# Editing a nanobody against an OST-HTH/LOTUS domain protein

Our target was an OST-HTH/LOTUS domain-containing protein from Neisseria: MDSGSNHAAGTAPNSGIRKKTANELKCDTALMNLLREAIANCRDEDGWAPLSHVGKVINNQSSFDSRNYGYEKLGDLFRAIDIFETKLSENKSQLYVKNKRTK

Our starting binder was this nanobody: QVQLVESGGGLAQAGGSLRLSCAASGRTFSIKVMAWFRQPPGKEREFVAAGTWSRGKTYYADSVKGRFTISRDNAKNTVYLQMNSLKPEDTAVYYCAADRSERYWGDYEIDYWGQGTQVTVSS

Structure prediction before any mutation:
Amino acid sequence: MDSGSNHAAGTAPNSGIRKKTANELKCDTALMNLLREAIANCRDEDGWAPLSHVGKVINNQSSFDSRNYGYEKLGDLFRAIDIFETKLSENKSQLYVKNKRTK
Amino acid sequence: QVQLVESGGGLAQAGGSLRLSCAASGRTFSIKVMAWFRQPPGKEREFVAAGTWSRGKTYYADSVKGRFTISRDNAKNTVYLQMNSLKPEDTAVYYCAADRSERYWGDYEIDYWGQGTQVTVSS
């Protein structure tokens, strides 16, 4: 009855929030639109947006929390989705995110 | 789960020095990074310095390199920020920060924050 979760079979979730797969995340149209629009609001001419600003945009527009998708941090959520690219500043004080499909 | 308490803030003259301390308590074994951020008047909070647990590597904002030094005392679960050659531009509320990951320490992604301590540098 309360067996472990399985992403491929859509079984009933257990009592904890399981980590959603990249495919599950990409199929969530509302989530994907939220993430893409947040990047668009913050990105530079090369398409890179600082995660700190992206996070603020998301939080101003919704009750979003990456932990509801099984990811402790927003940066981990972006790294899990192959539509997005990430890079670090030299002193690691900033994670940048980019929508690969944007020119 | 982790509490951070800053001390050592106050008033300094330009060219002077201050040392900030941050004591960590609670589940400190999970911390991989301790860092300092600051928020100048009317500006966004900005990164100052970070130190990693695993290799003791340190990182600094360009504006403080050569003047500020982050260090730690593992026996006391305490991190320090030695601030030398202070400038009026260093005036800010300084925050201690700690994180369970040493991959990066962007403001948005920090797990734990202290309450802040005021540093004021007069000319």

Let's look first at the site, where target helix residues D76 and R79 lay beside strand residues L88 and L95, with E72 and K73 on one loop and K92 on another. The nanobody reached it mainly through CDR3. Binder D99 and D111 formed salt bridges with target K73, binder Y104 lay against the two leucines, and binder W105, F47 and Y59 met the loop around target K92.

All the structures and binding effects here came from prediction, and none from measurement. Numbering runs sequentially along each chain, with no antibody scheme. Each mutant was compared with the best design up to that point, which we'll call the parent sequence.

## 1. R103Y+Y108S

Applied to the starting nanobody, R103Y+Y108S was predicted to benefit binding. Binder R103 had formed a salt bridge with target D76, but sat near the equally positive R79. The tyrosine packed against target R79 and L88, plausibly relieving that repulsion. Meanwhile, binder Y108 gave up packing with target S52, G55 and L74 and a hydrogen bond to N59, leaving a serine that only grazed S52. We can't credit either edit alone, and both entered the parent sequence.

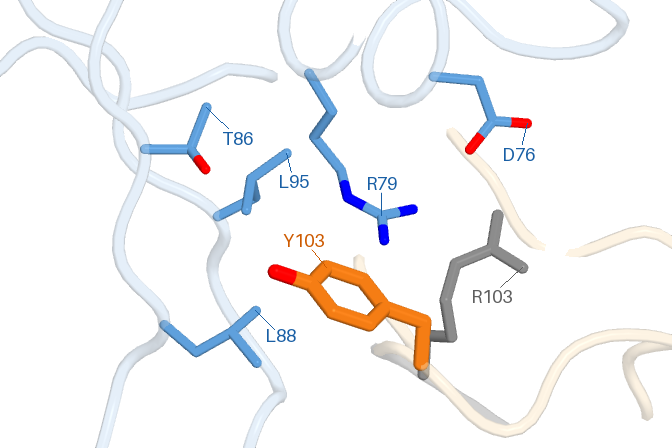
R103Y near target D76, R79 and L88, with the old side chain gray, the new one orange and target residues blue. Each close-up shows one of several predicted models, with close polar atoms joined by dashes; the description keeps to bonds found in a majority of the models.

## 2. D99G+Y103E

D99G+Y103E probably impaired binding, as modelled. Glycine lost the salt bridge to target K73, and glutamate only brushed target R79 and L88, where the ring had packed. Binder Y104 and E109 also lost their packing with target L51. Any of these losses could have contributed, and neither edit was kept.

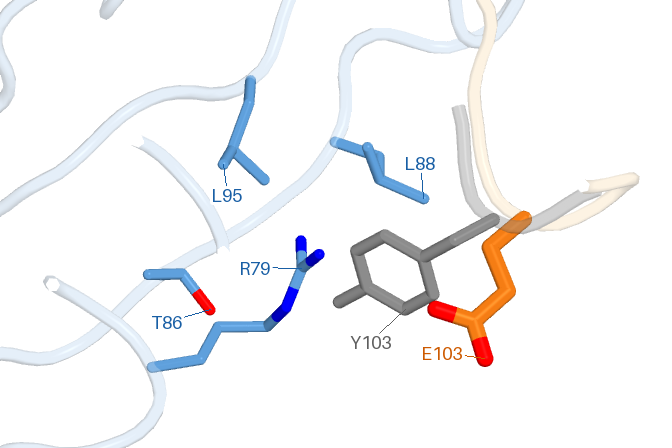
Y103E beside target R79, T86, L88 and L95.

## 3. D99E

Against the parent sequence, D99E sharply lowered predicted affinity. The aspartate had paired with target K73, whereas the mutant could not be placed reliably on the target. Since the charge was unchanged, the extra methylene may have fitted poorly in this part of CDR3.

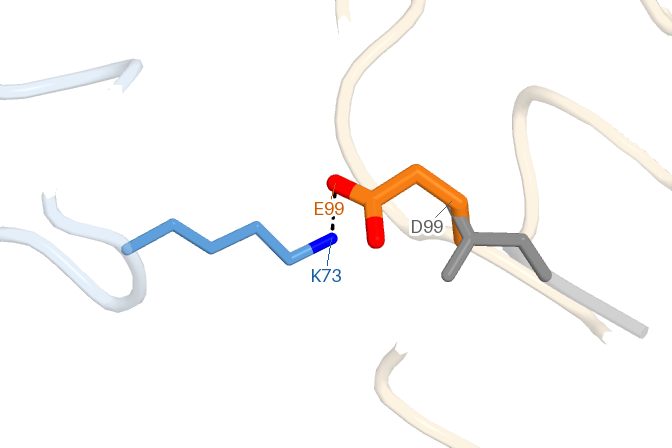
D99E and target K73.

## 4. R100M

R100M was predicted to be highly detrimental to binding. In the parent sequence, the arginine only skimmed target E72, and methionine found no lasting contact. Perhaps the positive charge mattered at longer range, but the contacts don't explain so large a loss.

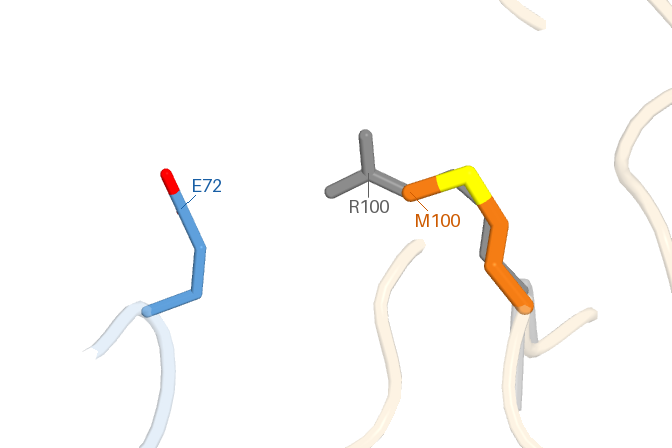
R100M and target E72.

## 5. D99N+Y103I

D99N+Y103I was computed to weaken binding. Asparagine turned the salt bridge with target K73 into a hydrogen bond, while isoleucine kept the packing on target R79 but lost L88. Binder E109 also lost its hydrogen bond to the backbone of target G75. Each replacement seemed to do only part of its predecessor's job, and the parent sequence stood.

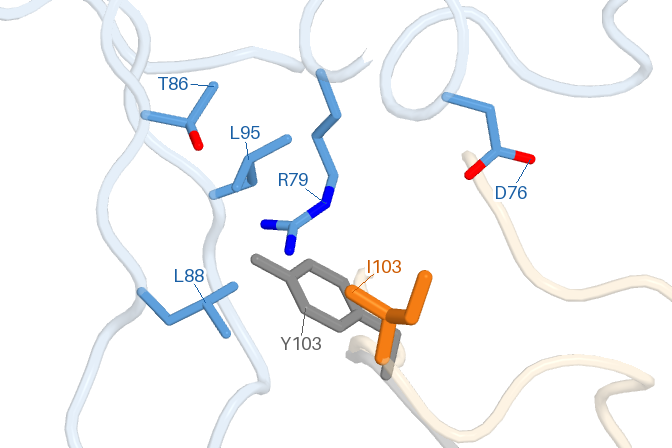
Y103I among target D76, R79, L88 and L95.

## 6. S101W+E109P

Relative to the parent sequence, S101W+E109P greatly reduced computed affinity. Binder S101 had made only glancing contact with target K73. Binder E109 had done much more, packing against target L51 and K73 and hydrogen bonding to K73 and G75. No dependable pose emerged for the mutant. Proline restricts the backbone and tryptophan adds bulk, so either could have disturbed the loop.

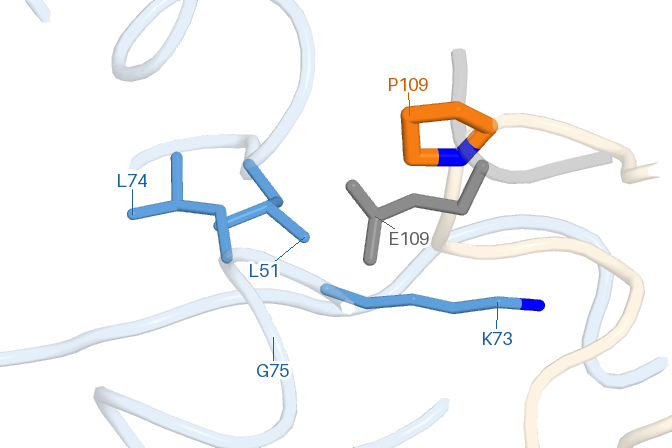
E109P laid onto the parent's pose, with target L51, K73, L74 and G75.

## 7. Y103F+Y104F

Applied to this binder, Y103F+Y104F was predicted to be very damaging. Binder Y103 had rested on target R79 and L88, and Y104 on target L51, L88, K92 and L95. Both rings remained and only their hydroxyls went, yet the mutant had no convincing pose. The packing contacts alone don't tell us why.

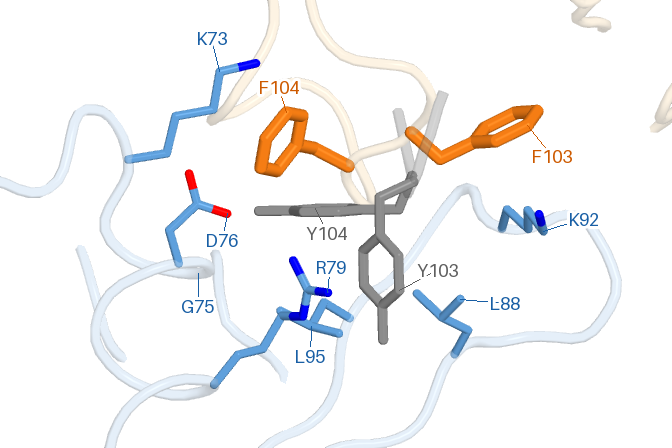
Y103F+Y104F overlaid on the parent's pose, near target R79, L88, K92 and L95.

## 8. D99G+Y103D

As modelled, D99G+Y103D probably impaired binding severely. The salt bridge from position 99 to target K73 disappeared, and the new aspartate scarcely reached target L88 and K92. Binder E109 also lost its packing on target L51 and its hydrogen bonds to K73 and G75. A short acid seems a poor substitute for a ring lying against leucine, though we can't separate its effect from the glycine's.

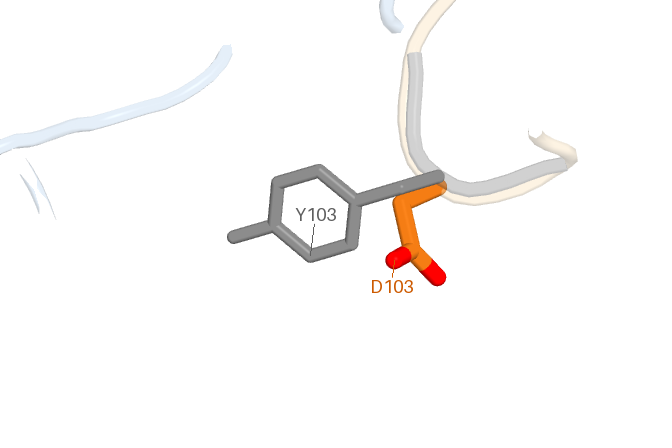
Y103D, with the old binder laid onto the new pose.

## 9. Y59S+W105S

With the parent sequence as the baseline, Y59S+W105S lowered expected affinity by a wide margin. Binder Y59, in CDR2, had packed against target N91 and K92. Binder W105 had covered those residues and S93, and made hydrogen bonds to that loop's backbone. The mutant's placement was uncertain, perhaps because two aromatic supports for the same loop went at once.

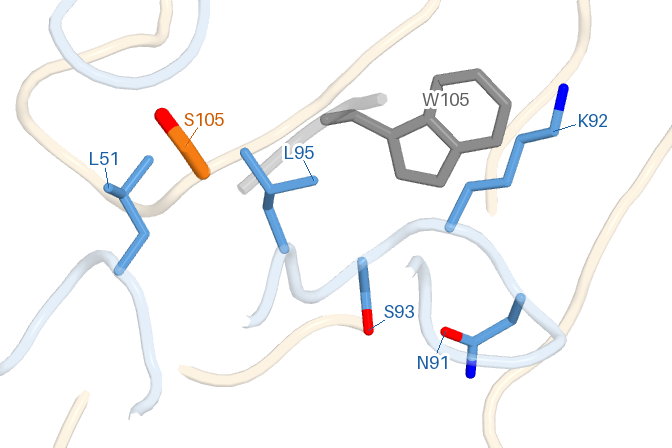
W105S superimposed on the parent's pose, with target N91, K92, S93 and L95.

## 10. S108D

S108D was predicted to be roughly neutral for binding. Aspartate packed against target S52, which serine had hardly touched, and the pose shifted. Binder E102 gained a backbone hydrogen bond to target K92, while binder Y104 exchanged packing on K92 for S93 and Q94. Gains and losses apparently balanced, and the parent sequence kept its serine.

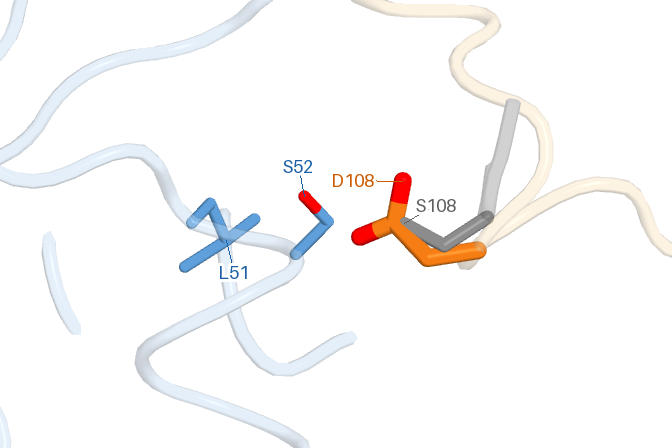
S108D beside target L51 and S52.

## 11. Y104F

Y104F on its own probably did great harm to binding, as computed. The tyrosine had nestled among target L51, L88, K92 and L95, and with phenylalanine no trustworthy pose was found. Losing this one hydroxyl could therefore account for mutant 7. It may have had a polar or loop-shaping role, but the parent's contacts showed only packing.

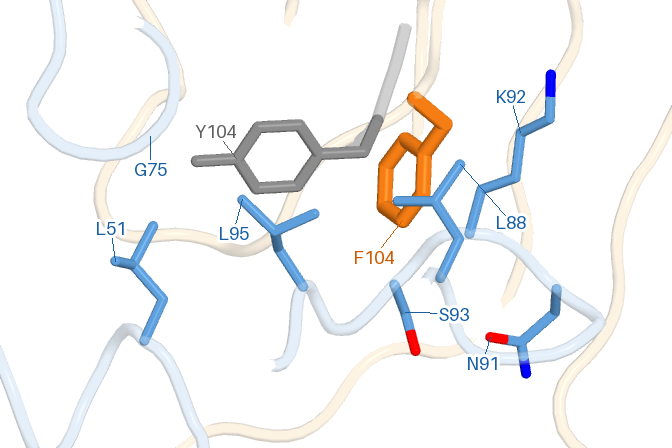
Y104F laid onto the parent's pose, among target L51, L88, K92 and L95.

## 12. R100W+E109P

Compared with the parent sequence, R100W+E109P cut modelled affinity steeply. It replaced an arginine lightly touching target E72 and a glutamate engaging target L51, K73 and G75, and left no reliable pose. Both proline mutants thus fared badly, but so had changing R100 alone, so we can't assign the loss to proline.

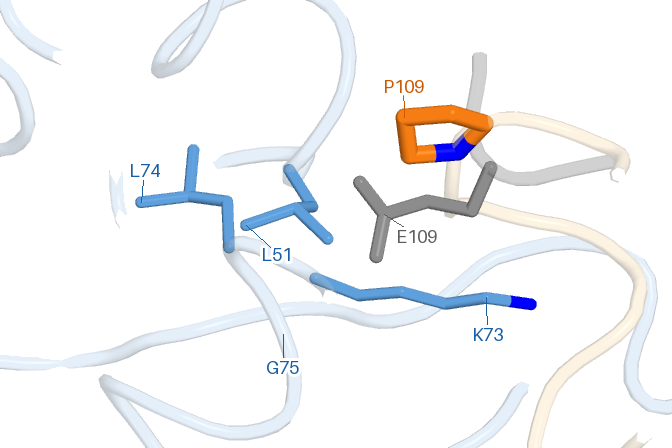
E109P overlaid on the parent's pose, beside target L51, K73, L74 and G75.

## 13. W105S+D107E

W105S+D107E was predicted to be beneficial for binding. The tryptophan's contacts with target N91, K92 and S93 gave way to a serine that hydrogen bonded to target R79 and packed against L95. Binder position 107, previously without a steady partner, made a backbone-to-backbone hydrogen bond with target S93.

The pose shifted too. Binder F47 moved from target N91 to K92, binder Y59 left the loop for target L88, and binder D62 gained a salt bridge with K92. Removing the bulky ring may have allowed this reseating. Recall that W105S fared very differently alongside Y59S, so its companion edit evidently mattered. Both edits joined the parent sequence.

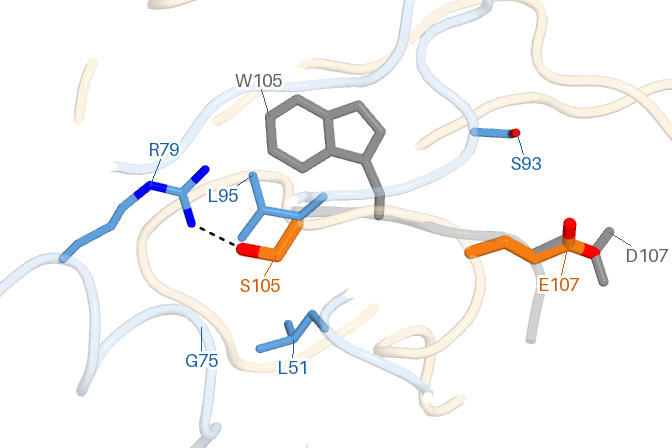
W105S+D107E near target R79, S93 and L95, with the old binder laid onto the new pose.

## 14. D99G

D99G was predicted to improve binding. In the new parent sequence, D99 no longer had a steady target contact, so there was no salt bridge to lose. Glycine made no contact either, but binder E109 traded its backbone hydrogen bond to target K73 for a bond to the backbone of L74. Added flexibility may have let CDR3 settle. An edit twice discarded in combination was now carried forward.

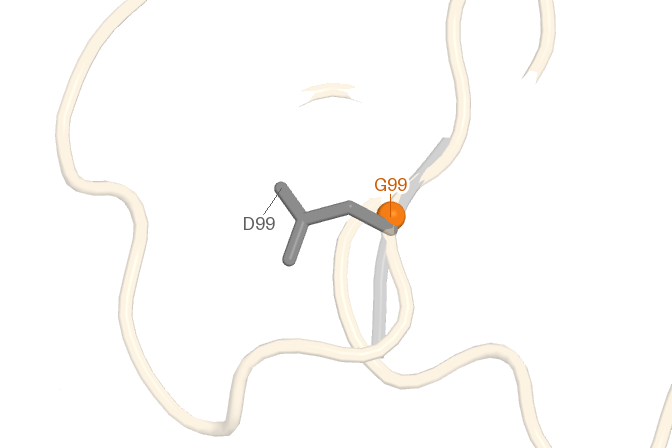
D99G, with no target residue near enough to be drawn.

## 15. R27K+Y104G

Against the updated parent sequence, R27K+Y104G drastically lowered predicted affinity. Binder R27, in CDR1, had no stable target contact. Binder Y104 had packed against target L88 and made hydrogen bonds with R79 and the K92 backbone. The mutant could not be positioned with confidence. Loss of the tyrosine is the likelier cause, although neither edit was tested alone.

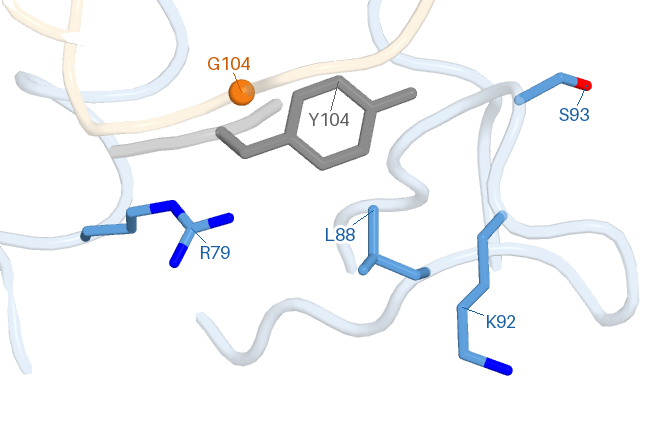
Y104G laid onto the parent's pose, with target R79, L88, K92 and S93.

## 16. S101Y+E102I

Applied to this binder, S101Y+E102I was predicted to be strongly detrimental. Binder S101 had packed against target K73, while binder E102 formed a salt bridge with target K19 and a backbone hydrogen bond to D76. With no credible pose for the mutant, we can only suspect crowding by the tyrosine, loss of the charge pair, or both.

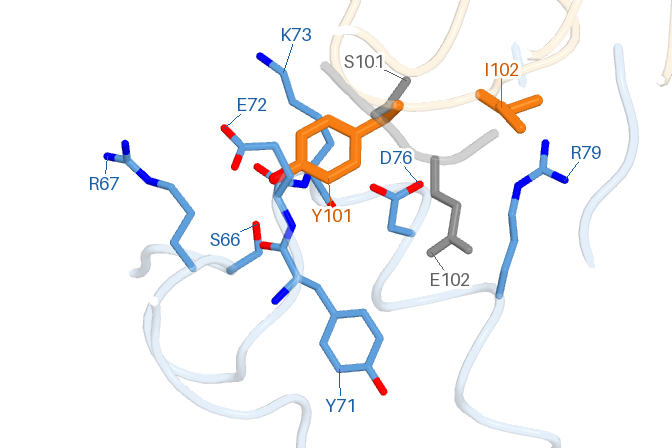
S101Y+E102I overlaid on the parent's pose, near target R67, E72, K73 and D76.

## What the target wants from a binder

The best design overall was mutant 14, which carried D99G+R103Y+W105S+D107E+Y108S and was predicted to bind far better than the start.

Here is its sequence: QVQLVESGGGLAQAGGSLRLSCAASGRTFSIKVMAWFRQPPGKEREFVAAGTWSRGKTYYADSVKGRFTISRDNAKNTVYLQMNSLKPEDTAVYYCAAGRSEYYSGESEIDYWGQGTQVTVSS

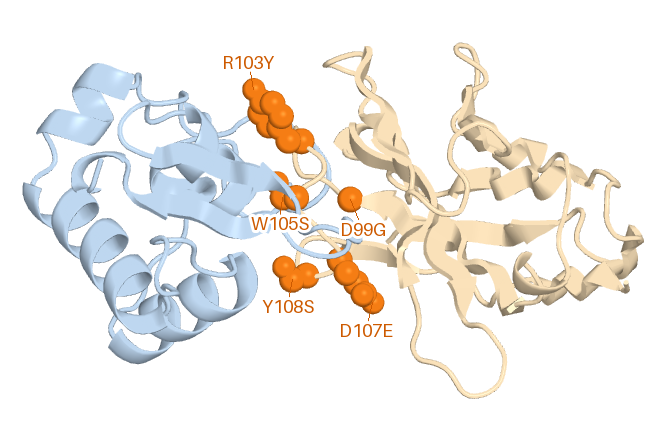
The whole final complex, with the target pale blue, the binder pale orange and side chains that differ from the start as orange spheres.

So what should we take away? The predictions favored two tyrosines at the heart of CDR3, with Y103 against target R79 and Y104 against target L88. Around them, they favored acids facing the target's lysines: binder D111 with K73, E102 with K19, and framework D62 with K92. Binder R100 supplied the opposite charge for target E72, and binder E109 packed on target L51 and K73 while hydrogen bonding to the backbone of L74 and G75. The binder aromatics F47 and Y59 supported the target's loop and strand. Several of these roles rest on modelled contacts, without a single edit to test them.

Small residues were favored at binder positions 99, 105 and 108, but in context: serine 108 arrived with Y103, serine 105 with E107, and glycine 99 helped once that position's salt bridge had gone.

The predictions argued most directly against removing the Y104 hydroxyl, replacing R100 with methionine, or lengthening D99 while it paired with target K73. From paired edits, they also cautioned against acids or isoleucine at 103, proline at 109 and large rings at 101. And whenever the pose moves, look at the contacts again, because a discarded edit may deserve another try.